Mutations in a minibinder designed against an AbiEii/AbiGii family toxin

The target was a nucleotidyl transferase AbiEii/AbiGii toxin family protein from Pseudomonadota.

Target sequence: MSDGMKQEVLYPLQEAVLARLQAMGNLQFNQSKLCGGTALSRCWMGHRLSYDLDFFLPHGFKAADMAAALKKSGIAYETKDIVDDPRKANQLHGYVLHGGQRLKVSFVEDTYFETFPSVDMPFGSLTVRTEKIPGLYHRKLRTVAGSGADGDSFEGGRQKARDLFDLHVLSSSFMPIRDFMAALPYSFPSDAFDNGLANMPWLELMDELGEIVCDPKWDIAKDVSFLQDALYSQIGASAVLDDIWREAEREPEPPQGKRRRVPEQEGPTR

Starting minibinder: MRLTMEEMIEILEADPKLMANFDRYVREVMGEPAKGFSLDAFRAGESPVDPDDTELSLHAFFANYEERRR

Folding the sequences together gives this model.
């Protein structure tokens, strides 16, 4: 069921739940980072409503310990999925019940937890530990890359639609997808991303895209045809970068040695 | 092996044409966080652009440069 909750109810609910989680004094929770669409929207871009609180934790997270900490703290939590398996990312998914409302709250062990540093950001009247946009962006890319690998169907169309919408916002407002992949401090599996994008169930996502509540400037990205075309245009090489390096190659001047600190004039074969 | 931020900056400083190309790249390709980068302001400690966003943009620009060196 789509949340459909309006901002004036949603934001106080998210803040009340976050405050209760922070008040646990739990060591594992205190190491967590808020990520996902809610961090991206509330801490950075303001582009759409986002409902879930998604927390990422370092290697060694135990989902059973988190579930126990929630219970000990008197936080009513309806567990929907729990994984503690050394072959998988440990995770706890469920709903916090607060004031007659339900809020999805998830805790996920993250292989890339140390790759991007934490930053503290305002979250209403609270402060939350999160990541800068590059940390949030690469996680969106990995989600799409993983979706194409095994035909993962259990997260549902709402999550896929929101991830694709967010990638359009990020790629047009922050950095194009292929440029961002090339800038990452690790080798990103771009073929897996391309396959994930090609295997998206685009027609099945139309209703879910239509349910997104966003800044009017992004309304066009709720059109599945526009969104598909916009994202497919992102998987090619940067035309501007190609033009820049083609121009550099055209200048036929002294080759620079490999041992020079400034190796200009070495042109590609374009 | 990736160039460091300092190495990338030194390459740009030594080649005004390459620096102009980076300026064009930032202006025409990058989003608002990197927009407005100036090497002069950066060296003066007066850049309004977050150094982390500057480094990311440099890595994006030089990714093709590193490929050309091979």
């Amino acid at each position: 069921m789509s949340d459909g909750m309006k901002q004036e109810v949603l934001y106080p609910l998210q803040e009340a739940v976050l405050a209760r989680l922070q008040a646990m004094g739990n060591l594992q929770f205190n190491q967590s980072k808020l990520c996902g669409g809610t961090a991206l929207s509330r801490c950075w871009m303001g582009h759409r409503l986002s409902y879930d609180l998604d927390f990422f934790l370092p290697h060694g997270f135990k989902a059973a310990d988190m579930a126990a900490a929630l219970k000990k703290s008197g936080i009513a939590y309806e567990t929907k999925d729990i994984v503690d398996d050394p072959r998988k990312a440990n995770q706890l998914h469920g709903y916090v019940l607060h004031g007659g409302q339900r809020l999805k709250v998830s805790f996920v062990e993250d292989t890339y937890f140390e790759t991007f540093p934490s930053v503290d950001m305002p979250f209403g009247s609270l402060t939350v530990r999160t990541e800068k946009i590059p940390g949030l962006y690469h996680r969106k890319l990995r989600t799409v890359a993983g979706s194409g690998a095994d035909g993962d169907s259990f997260e549902g169309g709402r999550q896929k639609a929101r991830d694709l919408f967010d990638l359009h916002v990020l790629s047009s407002s922050f950095m194009p997808i292929r440029d961002f992949m090339a800038a990452l401090p690790y080798s990103f599996p771009s073929d897996a991303f391309d396959n994930g994008l090609a295997n998206m169930p685009w027609l099945e996502l139309m209703d879910e895209l239509g349910e997104i509540v966003c800044d009017p400037k992004w309304d066009i990205a709720k059109d599945v045809s526009f969104l598909q075309d916009a994202l497919y245009s992102q998987i090619g090489a940067s035309a501007v970068l190609d033009d820049i390096w083609r121009e550099a190659e055209r200048e036929p001047e002294p080759p620079q040695g490999k041992r020079r600190r400034v190796p200009e004039q070495e042109g590609p074969t374009r | 092996m990736r160039l460091t931020m300092e190495e990338m900056i030194e390459i740009l400083e030594a080649d005004p044409k390459l620096m102009a190309n980076f300026d064009r790249y930032v202006r025409e390709v990058m989003g608002e966080p990197a927009k407005g980068f100036s090497l002069d302001a950066f060296r003066a400690g007066e850049s309004p652009v977050d150094p982390d966003d500057t480094e990311l943009s440099l890595h994006a620009f030089f990714a093709n440069y590193e490929e050309r060196r091979r």

All structures and binding outcomes below were predicted by computation, and none was measured.

Round 1. With V29N + D52N in the binder, predicted affinity was much higher than for the starting design. In helix 2, V29 had rested against target P176 and V240, whereas N29 lay against M175 and P176 and formed a backbone-to-backbone hydrogen bond with F174. In helix 4, N52 gave up a salt bridge to target K132 and only grazed that residue and P117. The new backbone bond may have anchored helix 2, although neither mutation was tested alone. This variant became the baseline.

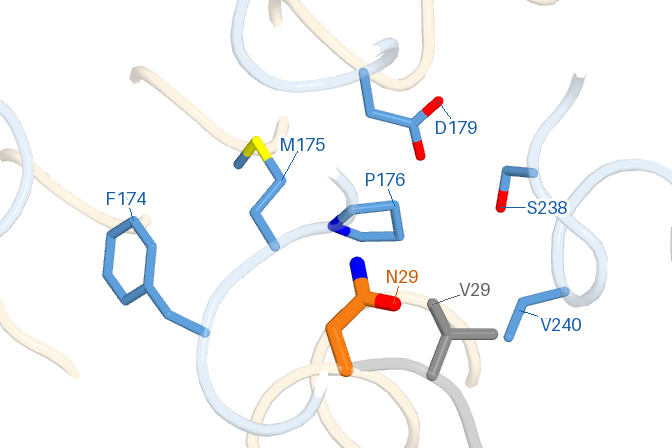
V29N near target F174, M175, P176 and V240, with the old side chain in gray, the new one in orange and target residues in blue. Here and below, any dashes link polar atoms that lie close in one sampled model; some don't hold up in repeat predictions, and the text doesn't count them.

Round 2. The E10Q + R24Y + Y25F + E66A variant was predicted to bind much worse than the baseline. It could not be placed reliably on the target. Binder Y25 had hydrogen-bonded to target D179, and R24 had formed a salt bridge with E247; phenylalanine lacks the hydroxyl for the former and tyrosine the charge for the latter. E66 had touched target Q265, while E10 had no stable partner.

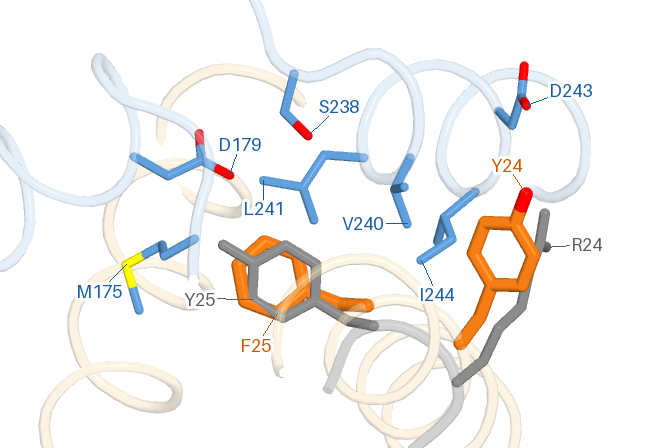
Y25F and R24Y, overlaid on the baseline pose, near target D179, L241, D243 and I244.

Round 3. L3A + N21L gave a far lower predicted affinity. Binder L3, in the N-terminal loop, had contacted target Q265, and N21 in helix 2 had lain against I244. Leucine might seem a good partner for isoleucine, but the model found no dependable binding mode, and the old contacts did not explain why.

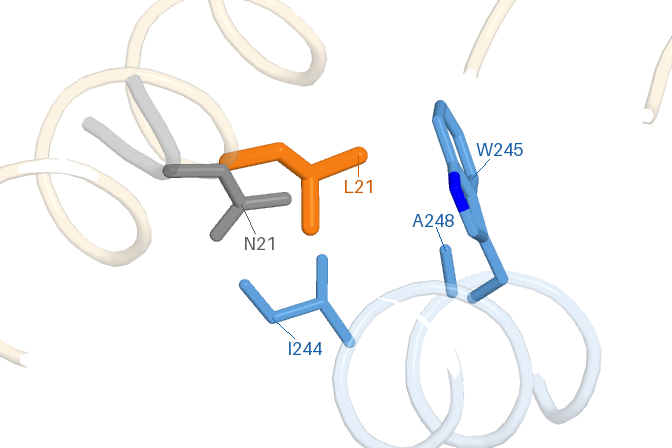
N21L near target I244, W245 and A248.

Round 4. After L56I + R68M, the binder was predicted to bind much worse. Its position on the target became uncertain. Binder L56 had occupied a hydrophobic patch formed by target P134, F174, M175, F180 and A183, which a β-branched isoleucine may fit less well. R68 had lain against target W245 and formed salt bridges with D242 and E249, which neutral methionine cannot do.

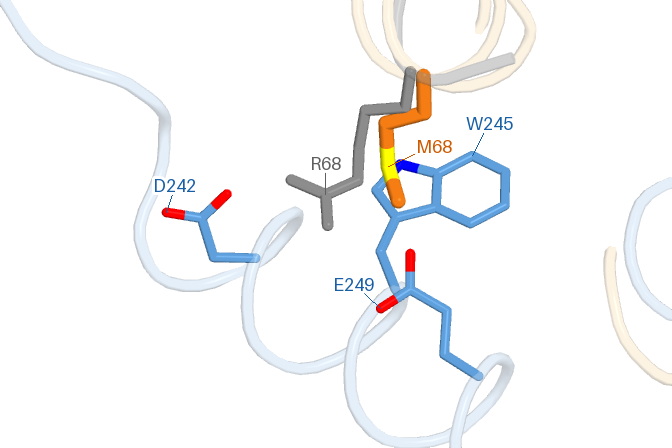
R68M, overlaid on the baseline pose, near target D242, W245 and E249.

Round 5. For L3A + N64Q + E66R + R69Q, predicted affinity was far below that of the baseline. No trustworthy complex emerged. Binder N64 had touched target L241 and hydrogen-bonded to W245, an arrangement that the longer glutamine may have disturbed. The other mutated residues had contacted the target's C-terminal stretch, L3 and E66 at Q265 and R69 at E264.

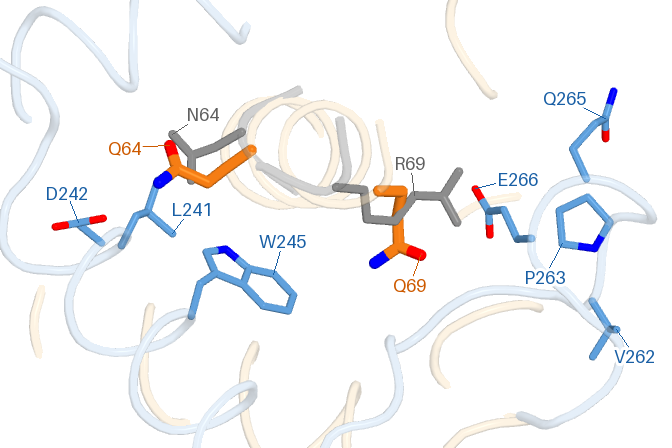
R69Q and N64Q near target L241, W245, P263 and Q265.

Round 6. The E10R + D53Y + S57H + N64S variant was predicted to bind much better. Binder D53 had touched only target F174, but Y53 spread across K132, I133, P134 and F174 and hydrogen-bonded to the I133 backbone. S57 had just brushed target M175, whereas H57 lay against F174 and M175 and hydrogen-bonded to the F174 backbone. S64 kept the contacts of N64, and position 10 still had no stable partner. The pose shifted, and binder N52 gained a hydrogen bond to target K132. Rings with polar groups plausibly suited this mix of nonpolar side chains and accessible backbone, although no mutation was isolated. All four were carried into the new baseline.

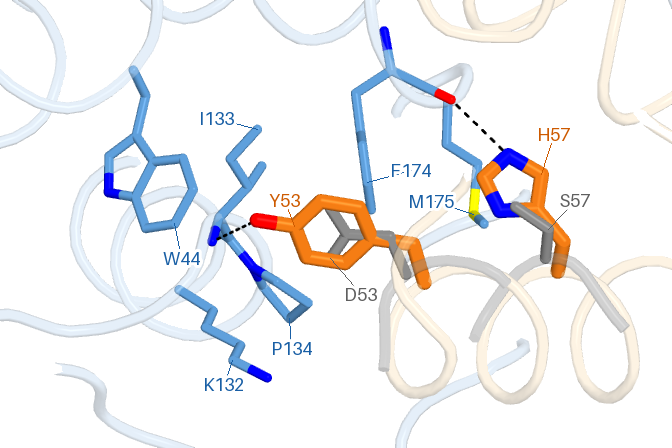
D53Y and S57H near target K132, I133, P134, F174 and M175.

Round 7. Predicted affinity was much lower with N21L + M30G + N52D + Y53E. Binder E53 retained only the contact with target F174, losing the tyrosine's wider coverage and its hydrogen bond to I133. G30 lost the methionine's contact with F174, and binder N29, L56 and H57 each lost some packing around F174 or M175. L21 extended to target W245 and A248, and D52 formed a salt bridge with K132, but these gains apparently did not offset the thinner packing around F174.

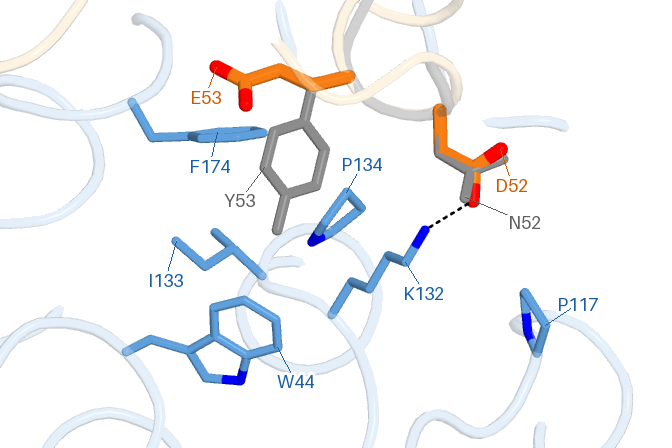
Y53E and N52D near target P117, K132, I133, P134 and F174.

Round 8. L3K + N29L + H59R + S64N yielded a binder that was predicted to bind far worse. Its placement was unreliable. Binder N29 had made the backbone bond to target F174, and H59 had rested on A183, so a changed local geometry at either site was a possible cause. L3 had no persistent contact in this baseline, and asparagine at 64 had been accommodated in earlier designs.

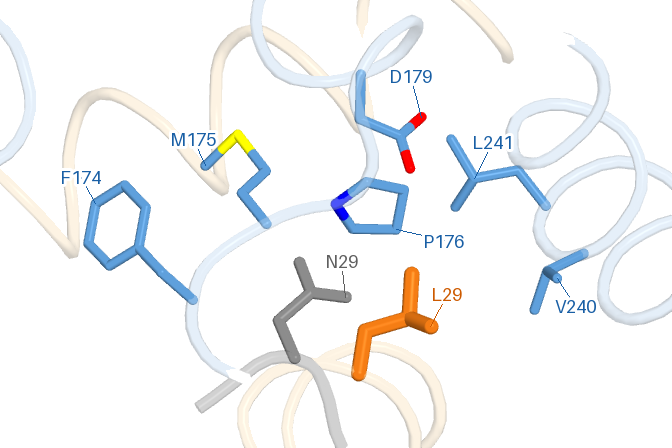
N29L near target F174, M175, P176 and D179.

Round 9. With Y25F + N29F + M30S + N52M, predicted affinity was much lower. Binder F25 kept its contact with target L241 but lost V240, I244 and the hydrogen bond to D179. F29 covered target F174, M175, P176 and V240 but lacked the backbone bond, and S30 no longer reached F174. M52 lay among target F116, P117, K132 and P134 without hydrogen-bonding to K132, while binder L56 lost contact with F174 and M175. The added hydrophobic contact seemingly could not replace the hydrogen bonds and packing given up.

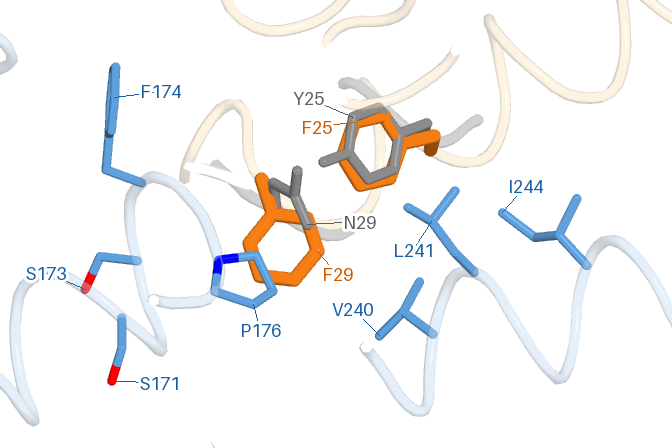
N29F and Y25F near target F174, P176, V240, L241 and I244.

Round 10. The binder carrying Y25H + E28S + N29L + Y65L was predicted to bind much worse. The model could not settle on a binding mode. Histidine is shorter than binder Y25 and may not have spanned target D179 and the hydrophobic V240, L241 and I244. Leucine at 65 removed an aromatic partner of target W245, and N29 was again replaced. E28 had made only glancing contact with target V240.

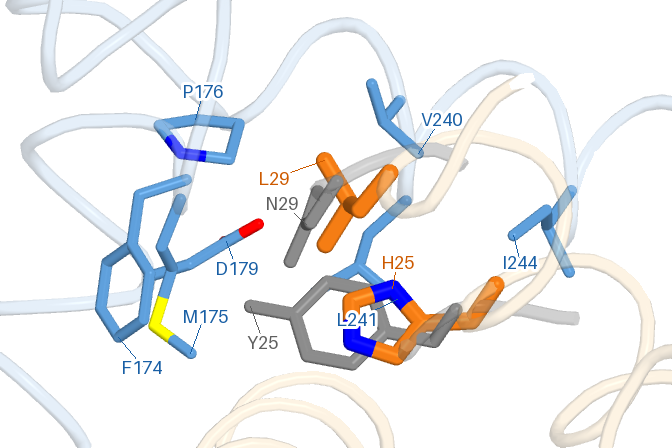
Y25H and N29L near target F174, D179, V240, L241 and I244.

Round 11. R2E + A60R gave a far lower predicted affinity. No well-defined complex was obtained. Binder R2 had hydrogen-bonded to the backbone of target A183 and L184 and touched P185; glutamate cannot donate such bonds. A60 had sat close against target M175 and D179, where there may have been too little room for arginine despite the nearby negative charge.

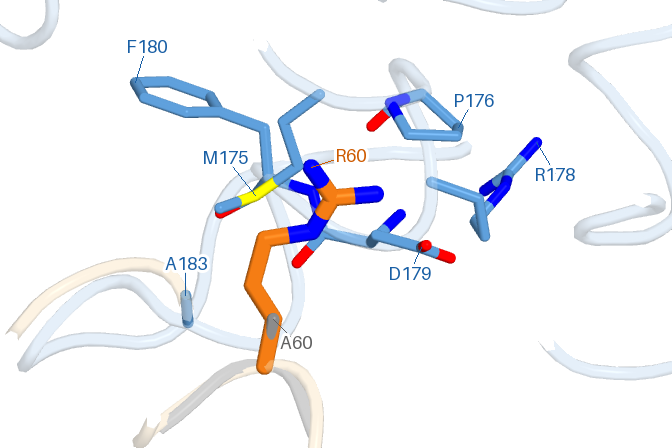
A60R, overlaid on the baseline pose, near target M175, D179, F180 and A183.

Round 12. On introducing D50T + R68G, predicted affinity was much lower. The binder's location was left in doubt. Both mutations removed a charge that had been paired, binder D50 with target K132 and binder R68 with target E249. Glycine also left no side chain to cover target W245 and may have weakened helix 4.

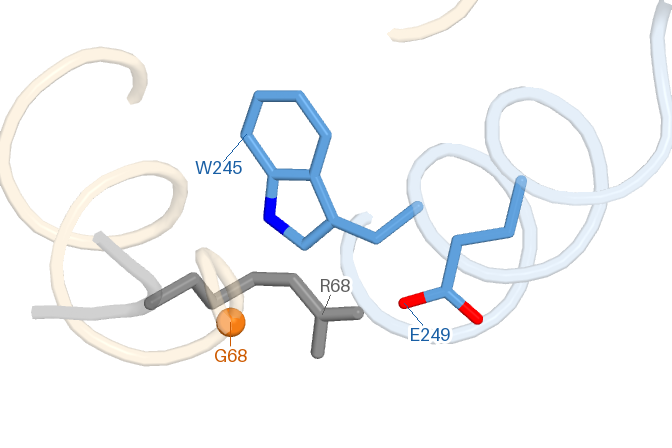
R68G, overlaid on the baseline pose, near target W245 and E249.

Round 13. N21A + N52D left predicted affinity essentially unchanged. Binder A21 only skimmed target I244, while D52 stayed against P117 and exchanged the hydrogen bond to K132 for a salt bridge. Unless the two effects cancelled, both positions tolerated these substitutions. This suggested that V29N had mattered more than D52N in round 1, albeit in a different background. The baseline was retained.

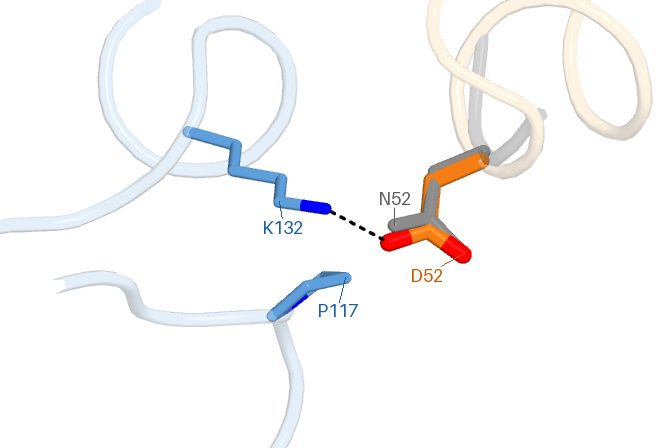
N52D near target P117 and K132.

Round 14. The R24V + M30W variant was predicted to bind far worse. It lacked a credible placement. Binder R24 had both lain along target I244 and paired with E247, and the short, uncharged valine could not fill that double role. Tryptophan may also have been too bulky where binder M30 had met target F174.

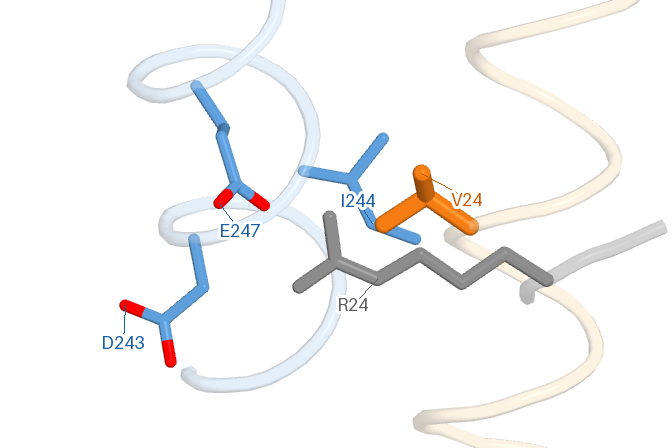
R24V, overlaid on the baseline pose, near target D243, I244 and E247.

Round 15. For D50S + Y53F + L56F + Y65H, predicted affinity was well below the baseline's. The modelled pose was again unreliable. Serine at 50 could not form the salt bridge to target K132, and F53 lacked the hydroxyl that had presumably bonded to the I133 backbone. Phenylalanine may have overfilled the patch occupied by binder L56, while histidine at 65 offered target W245 a smaller, more polar ring.

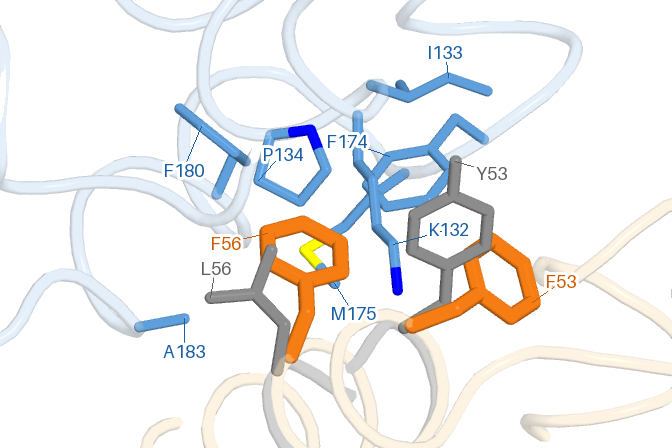
L56F and Y53F, overlaid on the baseline pose, near target I133, P134, F174, M175 and F180.

Round 16. With N52E + L56G, the design was predicted to bind much worse. No convincing binding mode remained. Glycine removed the binder side chain that had filled the space among target P134, F174, M175, F180 and A183. This was the likelier cause, since an acidic residue at 52 had been tolerated beside target K132 in round 13, although the longer glutamate was not tested separately.

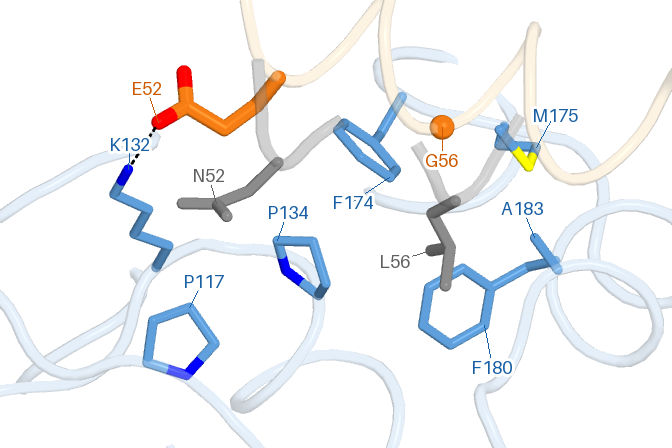
L56G and N52E near target K132, P134, F174, M175 and F180.

Round 17. L18F + N29H + L56Q + S64R gave a much lower predicted affinity. The binder could not be positioned with confidence. Glutamine at 56 would have placed a polar amide in the target's hydrophobic patch. Binder L18 and S64 had both contacted target W245, which larger residues may have crowded, and histidine could have disturbed the backbone bond from position 29 to target F174.

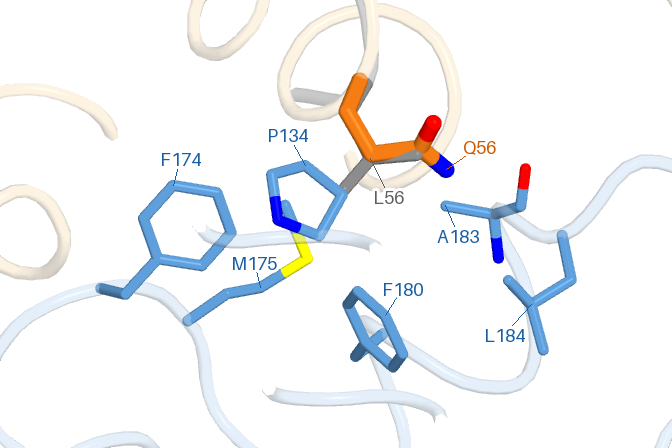
L56Q, overlaid on the baseline pose, near target P134, F174, M175, F180 and A183.

Round 18. The R2T + F61K variant was predicted to bind far worse. Its arrangement on the target was poorly defined. Threonine was probably too short to reach the backbone of target A183 and L184 as binder R2 had. Lysine replaced the ring of binder F61, which had lain against target W245, with a flexible, charged side chain.

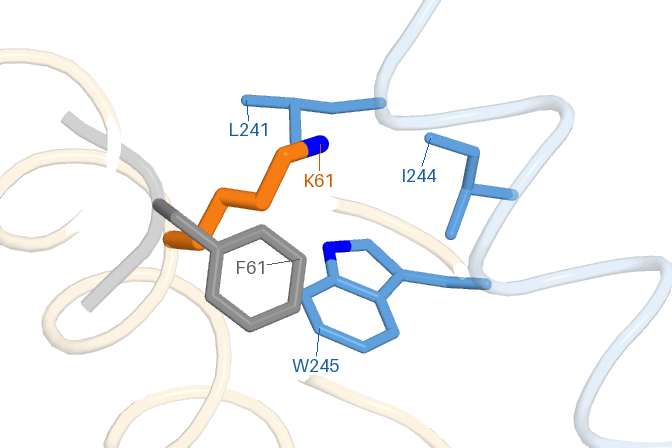
F61K, overlaid on the baseline pose, near target L241, I244 and W245.

The best design overall was the round 6 baseline, which carried E10R + V29N + D52N + D53Y + S57H + N64S. It had a confidently modelled interface and was predicted to bind much better than the starting design.

Final sequence: MRLTMEEMIRILEADPKLMANFDRYVRENMGEPAKGFSLDAFRAGESPVDPNYTELHLHAFFASYEERRR

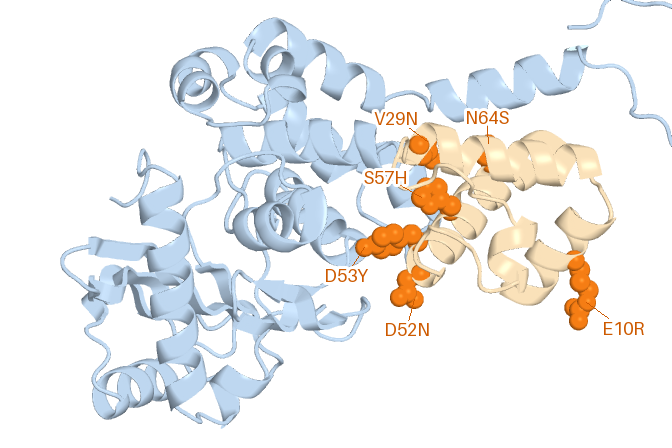
The final complex, with the target in pale blue, the binder in pale orange and side chains that differ from the start as orange spheres.

Because every round combined mutations, the preferences at single positions remained inferences. Around target F174 and M175, the predictions favored hydrophobic packing joined to hydrogen bonds with the target backbone. Binder L56 filled the nonpolar patch, Y53 and H57 supplied rings able to hydrogen-bond, N29 bonded through its main chain, M30 covered F174 and a small A60 sat alongside. On the target helix bearing L241, I244 and W245, they favored hydrophobic or aromatic residues at binder positions 18, 61 and 65, a small polar residue at 64, and a tyrosine at 25 that also reached target D179.

Around these patches, the predictions favored binder R24 and R68 opposite target E247 and E249, D50 opposite K132, and R2 beside the backbone of A183 and L184. Either asparagine or aspartate appeared acceptable at binder position 52, as did asparagine or alanine at 21. The changes to avoid, each seen only in variants predicted to bind much worse, were replacing L56, removing the hydroxyl of Y25 or Y53, stripping those charged side chains, and placing bulkier residues at positions 21, 29, 60 or 64.